# Shaping a minibinder against an anti-sigma factor antagonist

The target is an anti-sigma factor antagonist from Herbaspirillum, possibly a single domain of the protein.

Target sequence: MKLETSQNDGVMIVRASGRLDANGAGEFVVQLREQCDGTAKKLILDFSGLTELGSAGLRVLYLLSKKTKGARDCLLVAGMRPCVRDVFDDTGFVALYKVVDTVEECLHASHA

Its site is largely helical, spanning Ser55 to Arg72 and Asp86 to Leu96. The binder has 64 residues in three helices.

Starting binder: GRRRSLRIYRDMYRRSDPGEREDIRELLEEAARMHDYRRRQGVKPSRRERETFRAIRQAYEEFQ

Predicted complex (target, then binder):
């Protein structure tokens, strides 16, 4: 599991690569805490490099949604592969995160 | 579908301690409330959304 983060104008982009399984979920939390200062008003999760989303990863995403204060439009997930998207849809996580096709869509919507 | 959704929630719950289990129950309740809200706003649920909602309700009841 690797995280790459960037932040600009209150928007934080987190690109996750690998698997959000039992081990990967722990690495995600640790790396996010090291790289995020908690001041962002909008969070975009770029999951284009994510190959698996398990129950441990879903729990972390739930906790993250509670920690990120804001409406659903402030929490976005972009670029999910079909296998990951199926898990997201089947667990009702679309109630917590706005799903978009690409990070670029999030950035355009943010500036509109 | 519904069977996969239940399997995922059961796995999450089984692997969790009491505090994490409370978080899972909150998640299921919030998802159910959002489904009800959307329906009251006139949004027609897809077949997949209806199946997911049934799984959420079943899991919530099971985890009480």
């Amino acid at each position: 599991m690797k995280l790459e983060t960037s932040q600009n104008d209150g928007v934080m982009i987190v690109r996750a690569s690998g698997r959000l399984d039992a081990n990967g979920a722990g690495e995600f939390v640790v790396q996010l805490r090291e790289q995020c200062d908690g001041t962002a008003k909008k969070l975009i999760l770029d999951f284009s490099g994510l190959t698996e989303l398990g129950s441990a990863g879903l729990r972390v995403l739930y906790l993250l949604s509670k920690k990120t204060k804001g409406a659903r439009d402030c929490l976005l997930v972009a670029g999910m592969r079909p296998c990951v998207r199926d898990v997201f849809d089947d667990t009702g996580f679309v109630a917590l995160y706005k799903v978009v096709d690409t990070v670029e869509e999030c950035l355009h919507a943010s500036h509109a | 579908g519904r069977r996969r959704s239940l399997r995922i929630y059961r796995d999450m719950y089984r692997r969790s301690d009491p505090g994490e289990r409370e978080d899972i129950r909150e998640l299921l309740e919030e998802a159910a409330r959002m489904h009800d809200y959307r329906r009251r706003q006139g949004v027609k649920p897809s077949r997949r959304e209806r199946e997911t909602f049934r799984a959420i309700r079943q899991a919530y009841e099971e985890f009480q």

All structures and binding effects here are computed, and none has been tested by experiment. Every change is made in the binder, each trial building on the running best.

## Met12→Asp/Glu20→Lys/Arg48→Tyr

Met12 rests against the target's Ser55, Leu58 and Arg59, Glu20 pairs with that arginine, and Arg48 forms salt bridges with the target's Asp86, Asp89 and Asp90. What follows from Met12→Asp/Glu20→Lys/Arg48→Tyr?

The set is predicted to impair binding, and no reliable pose emerges. Giving up two complementary charges is a plausible cause.

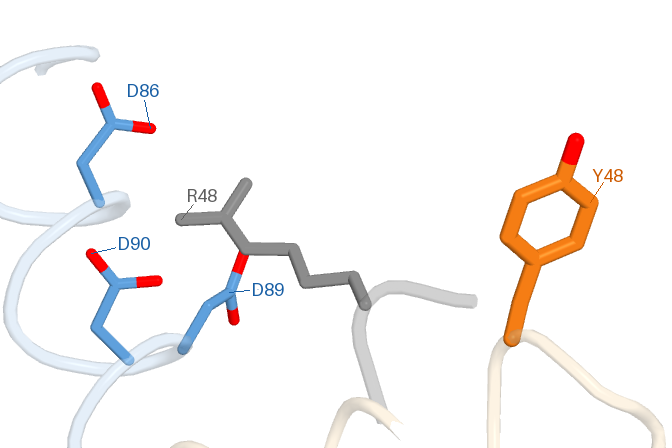
Arg48→Tyr overlaid on the earlier pose near Asp86, Asp89 and Asp90, with the old side chain gray, the new orange and target residues blue. In every panel, a dashed line is a polar contact in that particular model; the text follows the consensus of the predictions, so the two can differ.

## Arg4→Ile/Tyr9→Trp/Met12→Ala

Arg4 grazes the target's Asp90, Tyr9 packs against its Thr91 and hydrogen-bonds to that backbone, and Met12 touches its Leu58. How does Arg4→Ile/Tyr9→Trp/Met12→Ala fare?

It is predicted to be harmful, leaving the pose uncertain. Losing the tyrosine hydroxyl and most of the methionine may loosen the first helix.

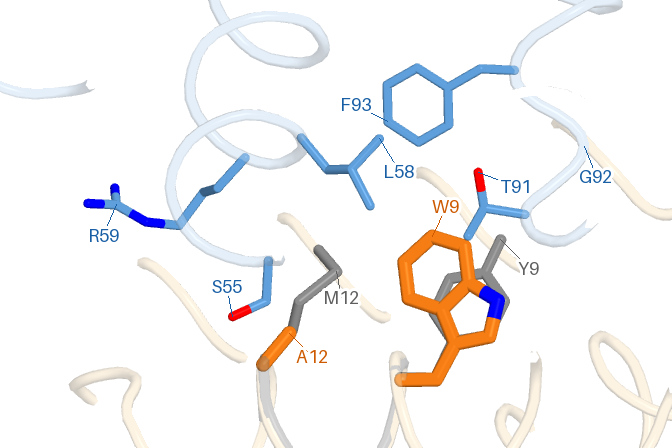
Tyr9→Trp and Met12→Ala overlaid on the earlier pose, near the target's Leu58 and Thr91.

## Leu27→Met/Glu30→Tyr/Tyr37→Arg

Leu27 lies against the target's Tyr62 and Phe93, Glu30 brushes its Tyr62 and Leu96, and Tyr37 has no steady partner. What does Leu27→Met/Glu30→Tyr/Tyr37→Arg do?

This trio is predicted to improve binding and becomes the running best. Met27 keeps both aromatic partners, Tyr30 packs against the target's Leu96, and Arg37 stays unengaged. Asp23 gains a salt bridge with the target's Arg59. A ring probably suits Leu96 better than a carboxylate, though no change is isolated.

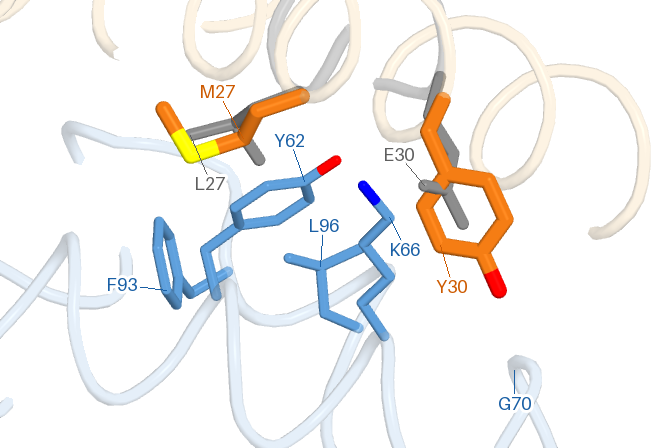
Leu27→Met and Glu30→Tyr beside the target's Tyr62, Phe93 and Leu96.

## Glu20→Met/Glu26→Leu/Arg38→Phe

Glu20 and Glu26 pair with the target's Arg59 and Lys66, while Arg38 sits near the like charge of its Arg72. Where does Glu20→Met/Glu26→Leu/Arg38→Phe lead?

Binding is predicted to be severely impaired, with no dependable pose. Two lost salt bridges may outweigh any relief from repulsion.

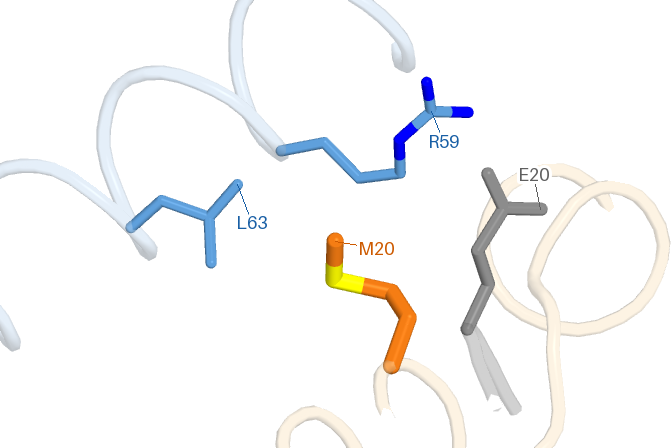
Glu20→Met near the target's Arg59 and Leu63.

## Met27→Glu/Ala31→Gly/Phe53→Leu

Met27 contacts the target's Tyr62 and Phe93, Ala31 skims its Ala95 and Leu96, and Phe53 covers its Gly92 and Ala95. What about Met27→Glu/Ala31→Gly/Phe53→Leu?

These changes are predicted to be very harmful, and the placement becomes unclear. Burying a charge among aromatics is likely costly, and glycine tends to weaken helices.

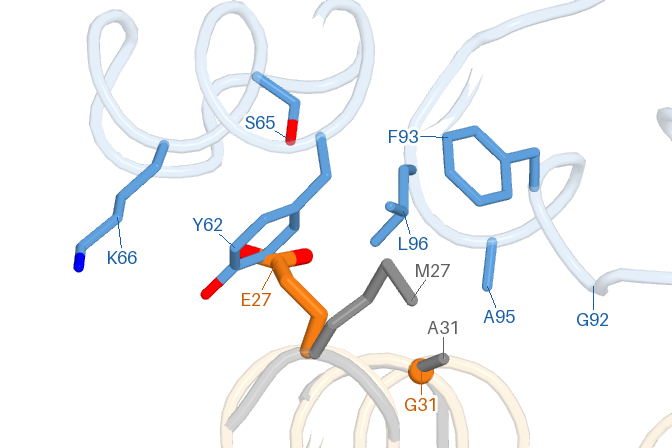
Met27→Glu and Ala31→Gly overlaid on the earlier pose, by the target's Tyr62, Phe93 and Leu96.

## Met27→Leu/Arg38→Phe/Arg48→Gly

Met27 meets the target's aromatic pair, Arg38 neighbors its Arg72, and Arg48 bridges its Asp86 and Asp90. What comes of Met27→Leu/Arg38→Phe/Arg48→Gly?

The combination is predicted to impair binding greatly and yields no trustworthy pose. Leu27 packed well enough in the starting design, so suspicion falls on the lost arginines.

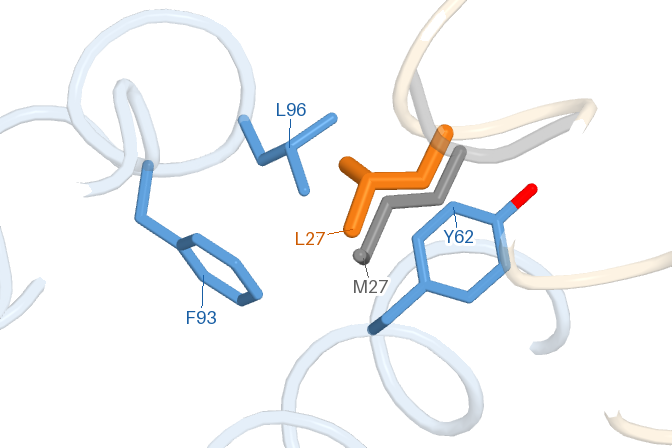
Met27→Leu beside the target's Tyr62, Phe93 and Leu96.

## Asp17→Ser/Lys44→Arg

Asp17 and Lys44 sit in loops, without steady target contacts. What effect does Asp17→Ser/Lys44→Arg have?

The pair is predicted to be helpful and is carried forward. Neither new residue engages the target, so the contacts leave the gain unexplained.

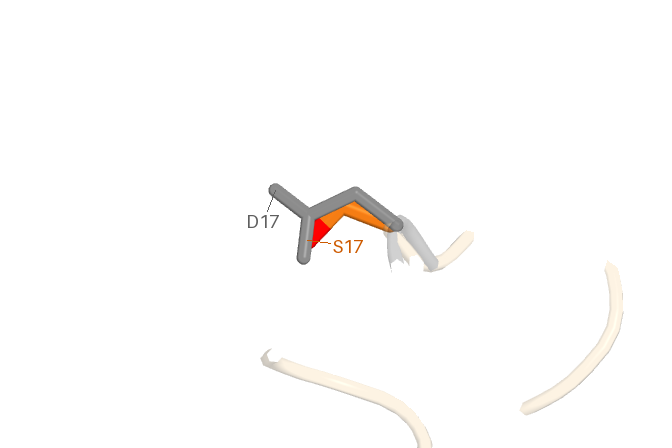
Asp17→Ser with the old binder overlaid on the new pose, no target residue being near enough to draw.

## Tyr9→Lys/Met27→Tyr/Phe53→Tyr

Tyr9 holds the target's Thr91, Met27 touches its Tyr62 and Phe93, and Phe53 lies over its Gly92 and Ala95. How does Tyr9→Lys/Met27→Tyr/Phe53→Tyr turn out?

It is predicted to be highly harmful, with the pose unresolved. All three positions gain polarity, perhaps too much for these packing contacts.

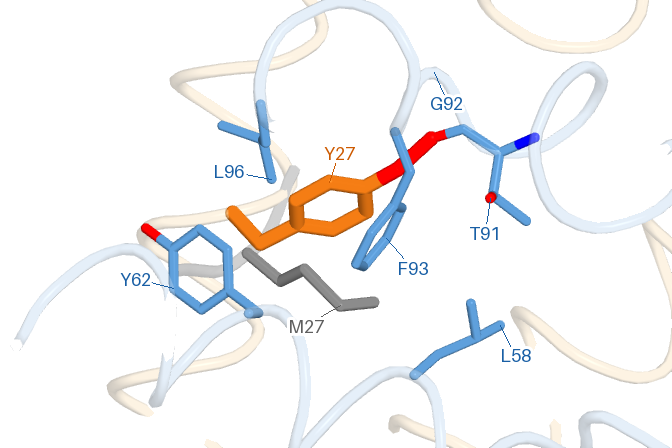
Met27→Tyr among the target's Leu58, Tyr62 and Phe93.

## Glu26→Phe/Glu49→Arg

Glu26 now only brushes the target's Tyr62, and Glu49 leans on its Val94. What happens with Glu26→Phe/Glu49→Arg?

The two are predicted to impair binding sharply, and no convincing pose remains. Arg49 might be repelled by the target's nearby Arg72, but that is conjecture.

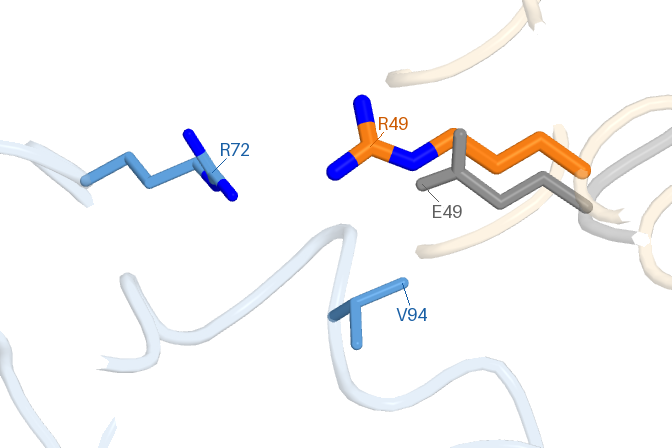
Glu49→Arg near the target's Arg72 and Val94.

## Glu26→Phe/Tyr30→Phe/Arg48→Val

Glu26 grazes the target's Tyr62, and Arg48 pairs with its three aspartates. Tyr30 contacts the target's Tyr62, Lys66 and Leu96 and hydrogen-bonds to its Ser65 backbone. What should we expect of Glu26→Phe/Tyr30→Phe/Arg48→Val?

This set is predicted to be strongly harmful, leaving the docking in doubt. Phe30 lacks the hydroxyl and Val48 cannot form salt bridges, either of which could matter.

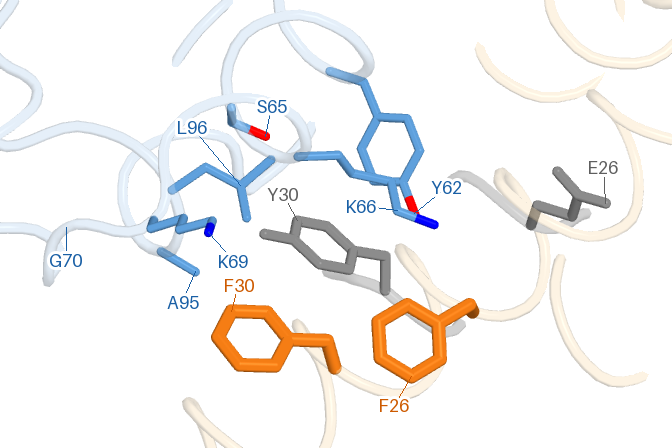
Tyr30→Phe and Glu26→Phe near the target's Tyr62, Ser65 and Lys66.

## Ser5→Thr/Glu26→Asp/Ala31→Leu

Ser5 hydrogen-bonds to the target's Asp90 backbone, Glu26 skims its Tyr62, and Ala31 just reaches its Ala95 and Leu96. Where does Ser5→Thr/Glu26→Asp/Ala31→Leu take us?

It is predicted to improve binding greatly and becomes the running best. Thr5 and Asp26 behave like their predecessors, while Leu31 packs against the target's Phe93 and Leu96, and Tyr30 adds a hydrogen bond to its Lys66 backbone. Fuller hydrophobic packing is a likely reason, although the three changes are not separated.

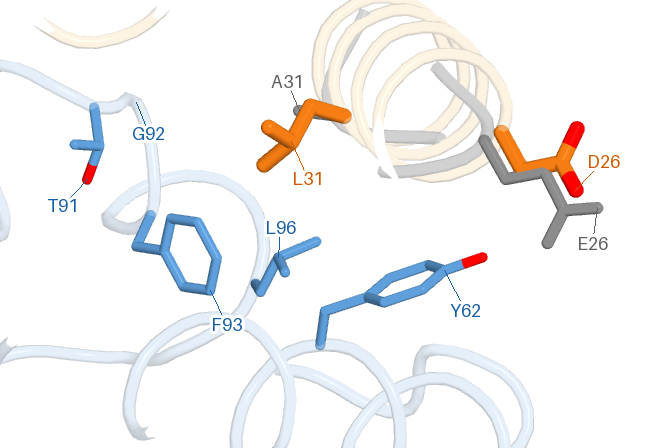
Ala31→Leu and Glu26→Asp by the target's Tyr62, Phe93 and Leu96.

## Asp26→Glu/Leu31→Gln/Glu49→Lys

Asp26 brushes the target's Tyr62, Leu31 nestles against its Phe93 and Leu96, and Glu49 touches its Val94. What does Asp26→Glu/Leu31→Gln/Glu49→Lys bring?

Binding is predicted to be heavily impaired. Gln31 hydrogen-bonds to the target's Thr91 and Gly92 backbone, Glu26 grazes its Lys66, and Lys49 disengages. Tyr30 loses its bonds to the target's Ser65. The new polar contacts seem a poor substitute for leucine's packing.

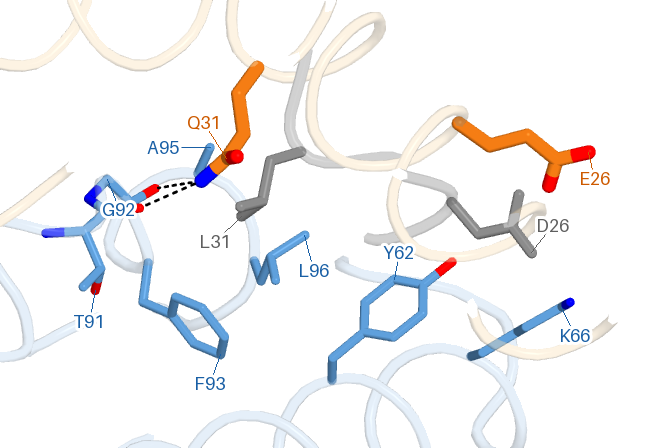
Leu31→Gln and Asp26→Glu near the target's Lys66, Thr91, Gly92 and Phe93.

## Tyr9→Thr/Phe53→His

Tyr9 grips the target's Thr91, and Phe53 covers its Gly92 and Ala95. How does the design respond to Tyr9→Thr/Phe53→His?

The pair is predicted to be harmful. Neither replacement keeps a steady contact: threonine is probably too short, and histidine too polar.

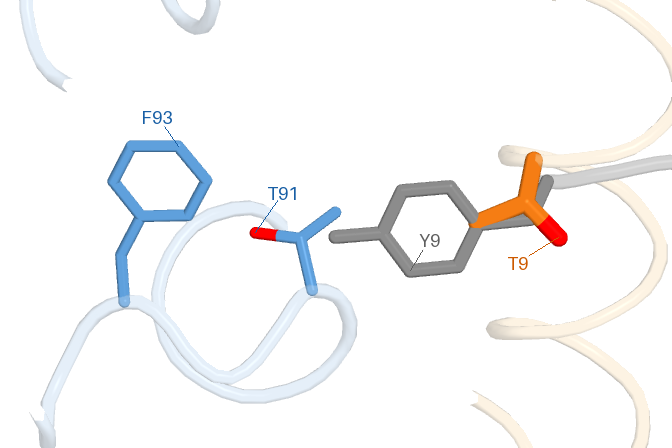
Tyr9→Thr near the target's Thr91 and Phe93.

## Met27→Ile/Leu31→Gln/Glu49→Phe

Met27 and Leu31 share the target's Phe93, while Glu49 rests on its Val94. What results from Met27→Ile/Leu31→Gln/Glu49→Phe?

The trio is predicted to impair binding substantially. The pose shifts, Ile27 and Gln31 meet the target's Tyr62 and Leu96 but leave its Phe93, and Phe49 finds no partner. Despite new hydrogen bonds from Gln31, uncovering Phe93 may be costly.

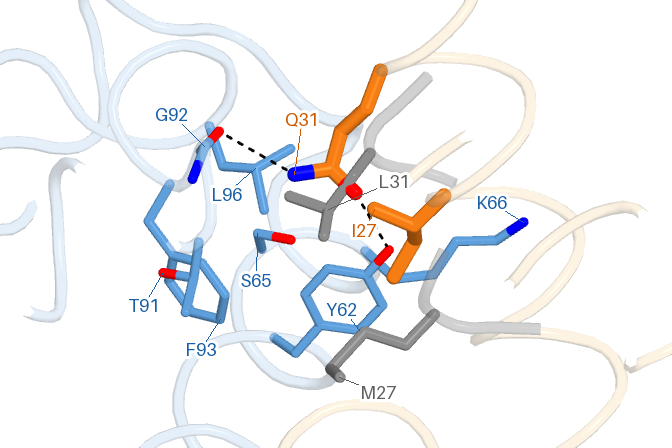
Leu31→Gln and Met27→Ile among the target's Tyr62, Phe93 and Leu96.

## Tyr30→Arg/Ile56→Met

Tyr30 packs against the target's Tyr62, Ser65, Lys66 and Leu96, hydrogen-bonding to the middle two. Ile56 skims the target's Thr91 and Gly92. What about Tyr30→Arg/Ile56→Met?

These changes are predicted to be very harmful. Met56 remains peripheral, Arg30 only grazes the target's Tyr62 and Lys66, and Leu31 slips off its Phe93. Arginine apparently cannot replace the ring and hydroxyl.

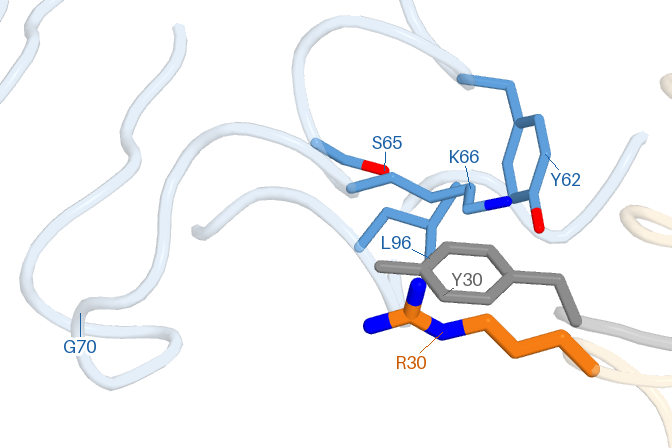
Tyr30→Arg beside the target's Tyr62, Ser65, Lys66 and Leu96.

## Thr5→Ser/Tyr30→Arg/Phe53→Tyr

Thr5 bonds to the target's Asp90 backbone, Tyr30 to its Ser65 and Lys66, and Phe53 lies on its Gly92 and Ala95. How does Thr5→Ser/Tyr30→Arg/Phe53→Tyr compare?

It is predicted to impair binding. Ser5 keeps the bond, Tyr53 loses contact, and Arg30 again makes only glancing contacts, suggesting a shared cause. Why the penalty is smaller than in the previous trial is unclear.

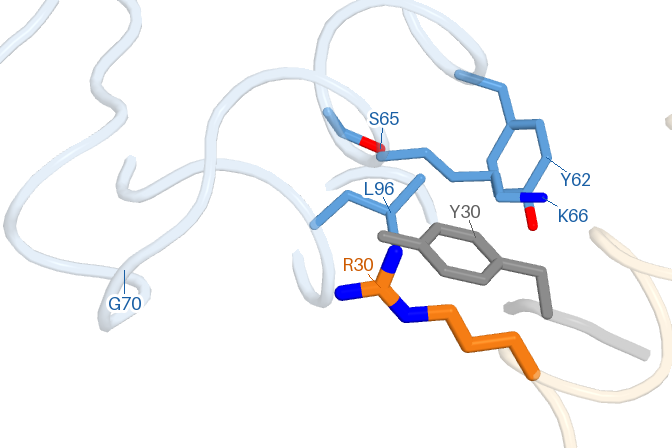
Tyr30→Arg near the target's Tyr62, Lys66 and Leu96.

## Met27→Val/Leu31→Ile/Arg38→Tyr

Met27 and Leu31 cover the target's Tyr62, Phe93 and Leu96, and Arg38 packs against its Arg72 and Ala95. What follows from Met27→Val/Leu31→Ile/Arg38→Tyr?

The set is predicted to be severely harmful. Val27 retains only the target's Tyr62, Ile31 meets its Gly92 instead, and Tyr38 disengages. Side chains that branch close to the backbone may lack the shape to reach Phe93.

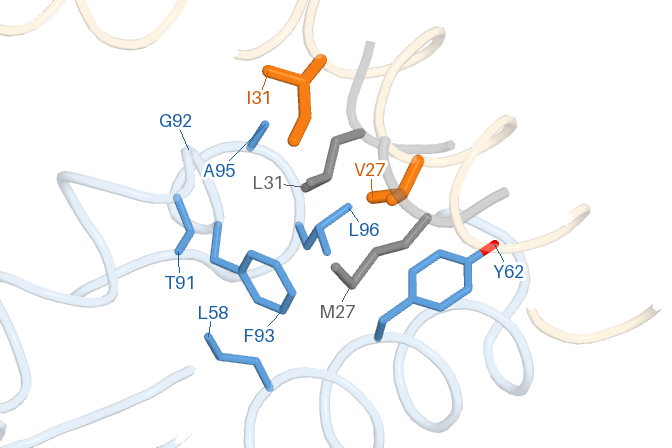
Leu31→Ile and Met27→Val near the target's Tyr62, Gly92 and Phe93.

## What this target wants

The overall best carries Ser5→Thr/Asp17→Ser/Glu26→Asp/Leu27→Met/Glu30→Tyr/Ala31→Leu/Tyr37→Arg/Lys44→Arg. It is predicted to bind far better than the start, with a confidently modeled interface.

Final binder: GRRRTLRIYRDMYRRSSPGEREDIRDMLEYLARMHDRRRRQGVRPSRRERETFRAIRQAYEEFQ

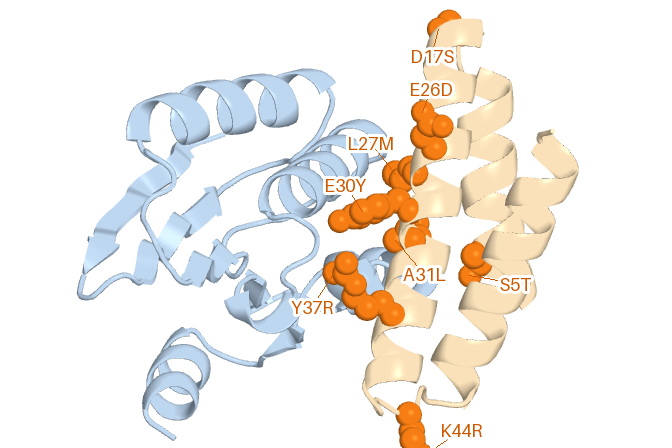
The final complex, with the target pale blue, the binder pale orange and side chains that differ from the start as orange spheres.

Since changes always came in groups, individual preferences are inferences. The predictions favor a hydrophobic center, with Met27 and Leu31 covering the target's Tyr62, Phe93 and Leu96. Beside them, Tyr30 supplies both a packing ring and hydrogen bonds to the target's Ser65 and Lys66. They also favor Tyr9 against the target's Thr91, Phe53 over its Gly92 and Ala95, and a small hydroxyl side chain at position 5 for its Asp90 backbone.

Around the edge, the modeled interface pairs Arg4 and Arg48 with the target's aspartates and Asp23 with its Arg59, while Glu49 rests on its Val94. The predictions argue against polar or β-branched residues at binder positions 27 and 31, arginine at 30, and giving up Tyr9, Arg48, Glu49 or Phe53.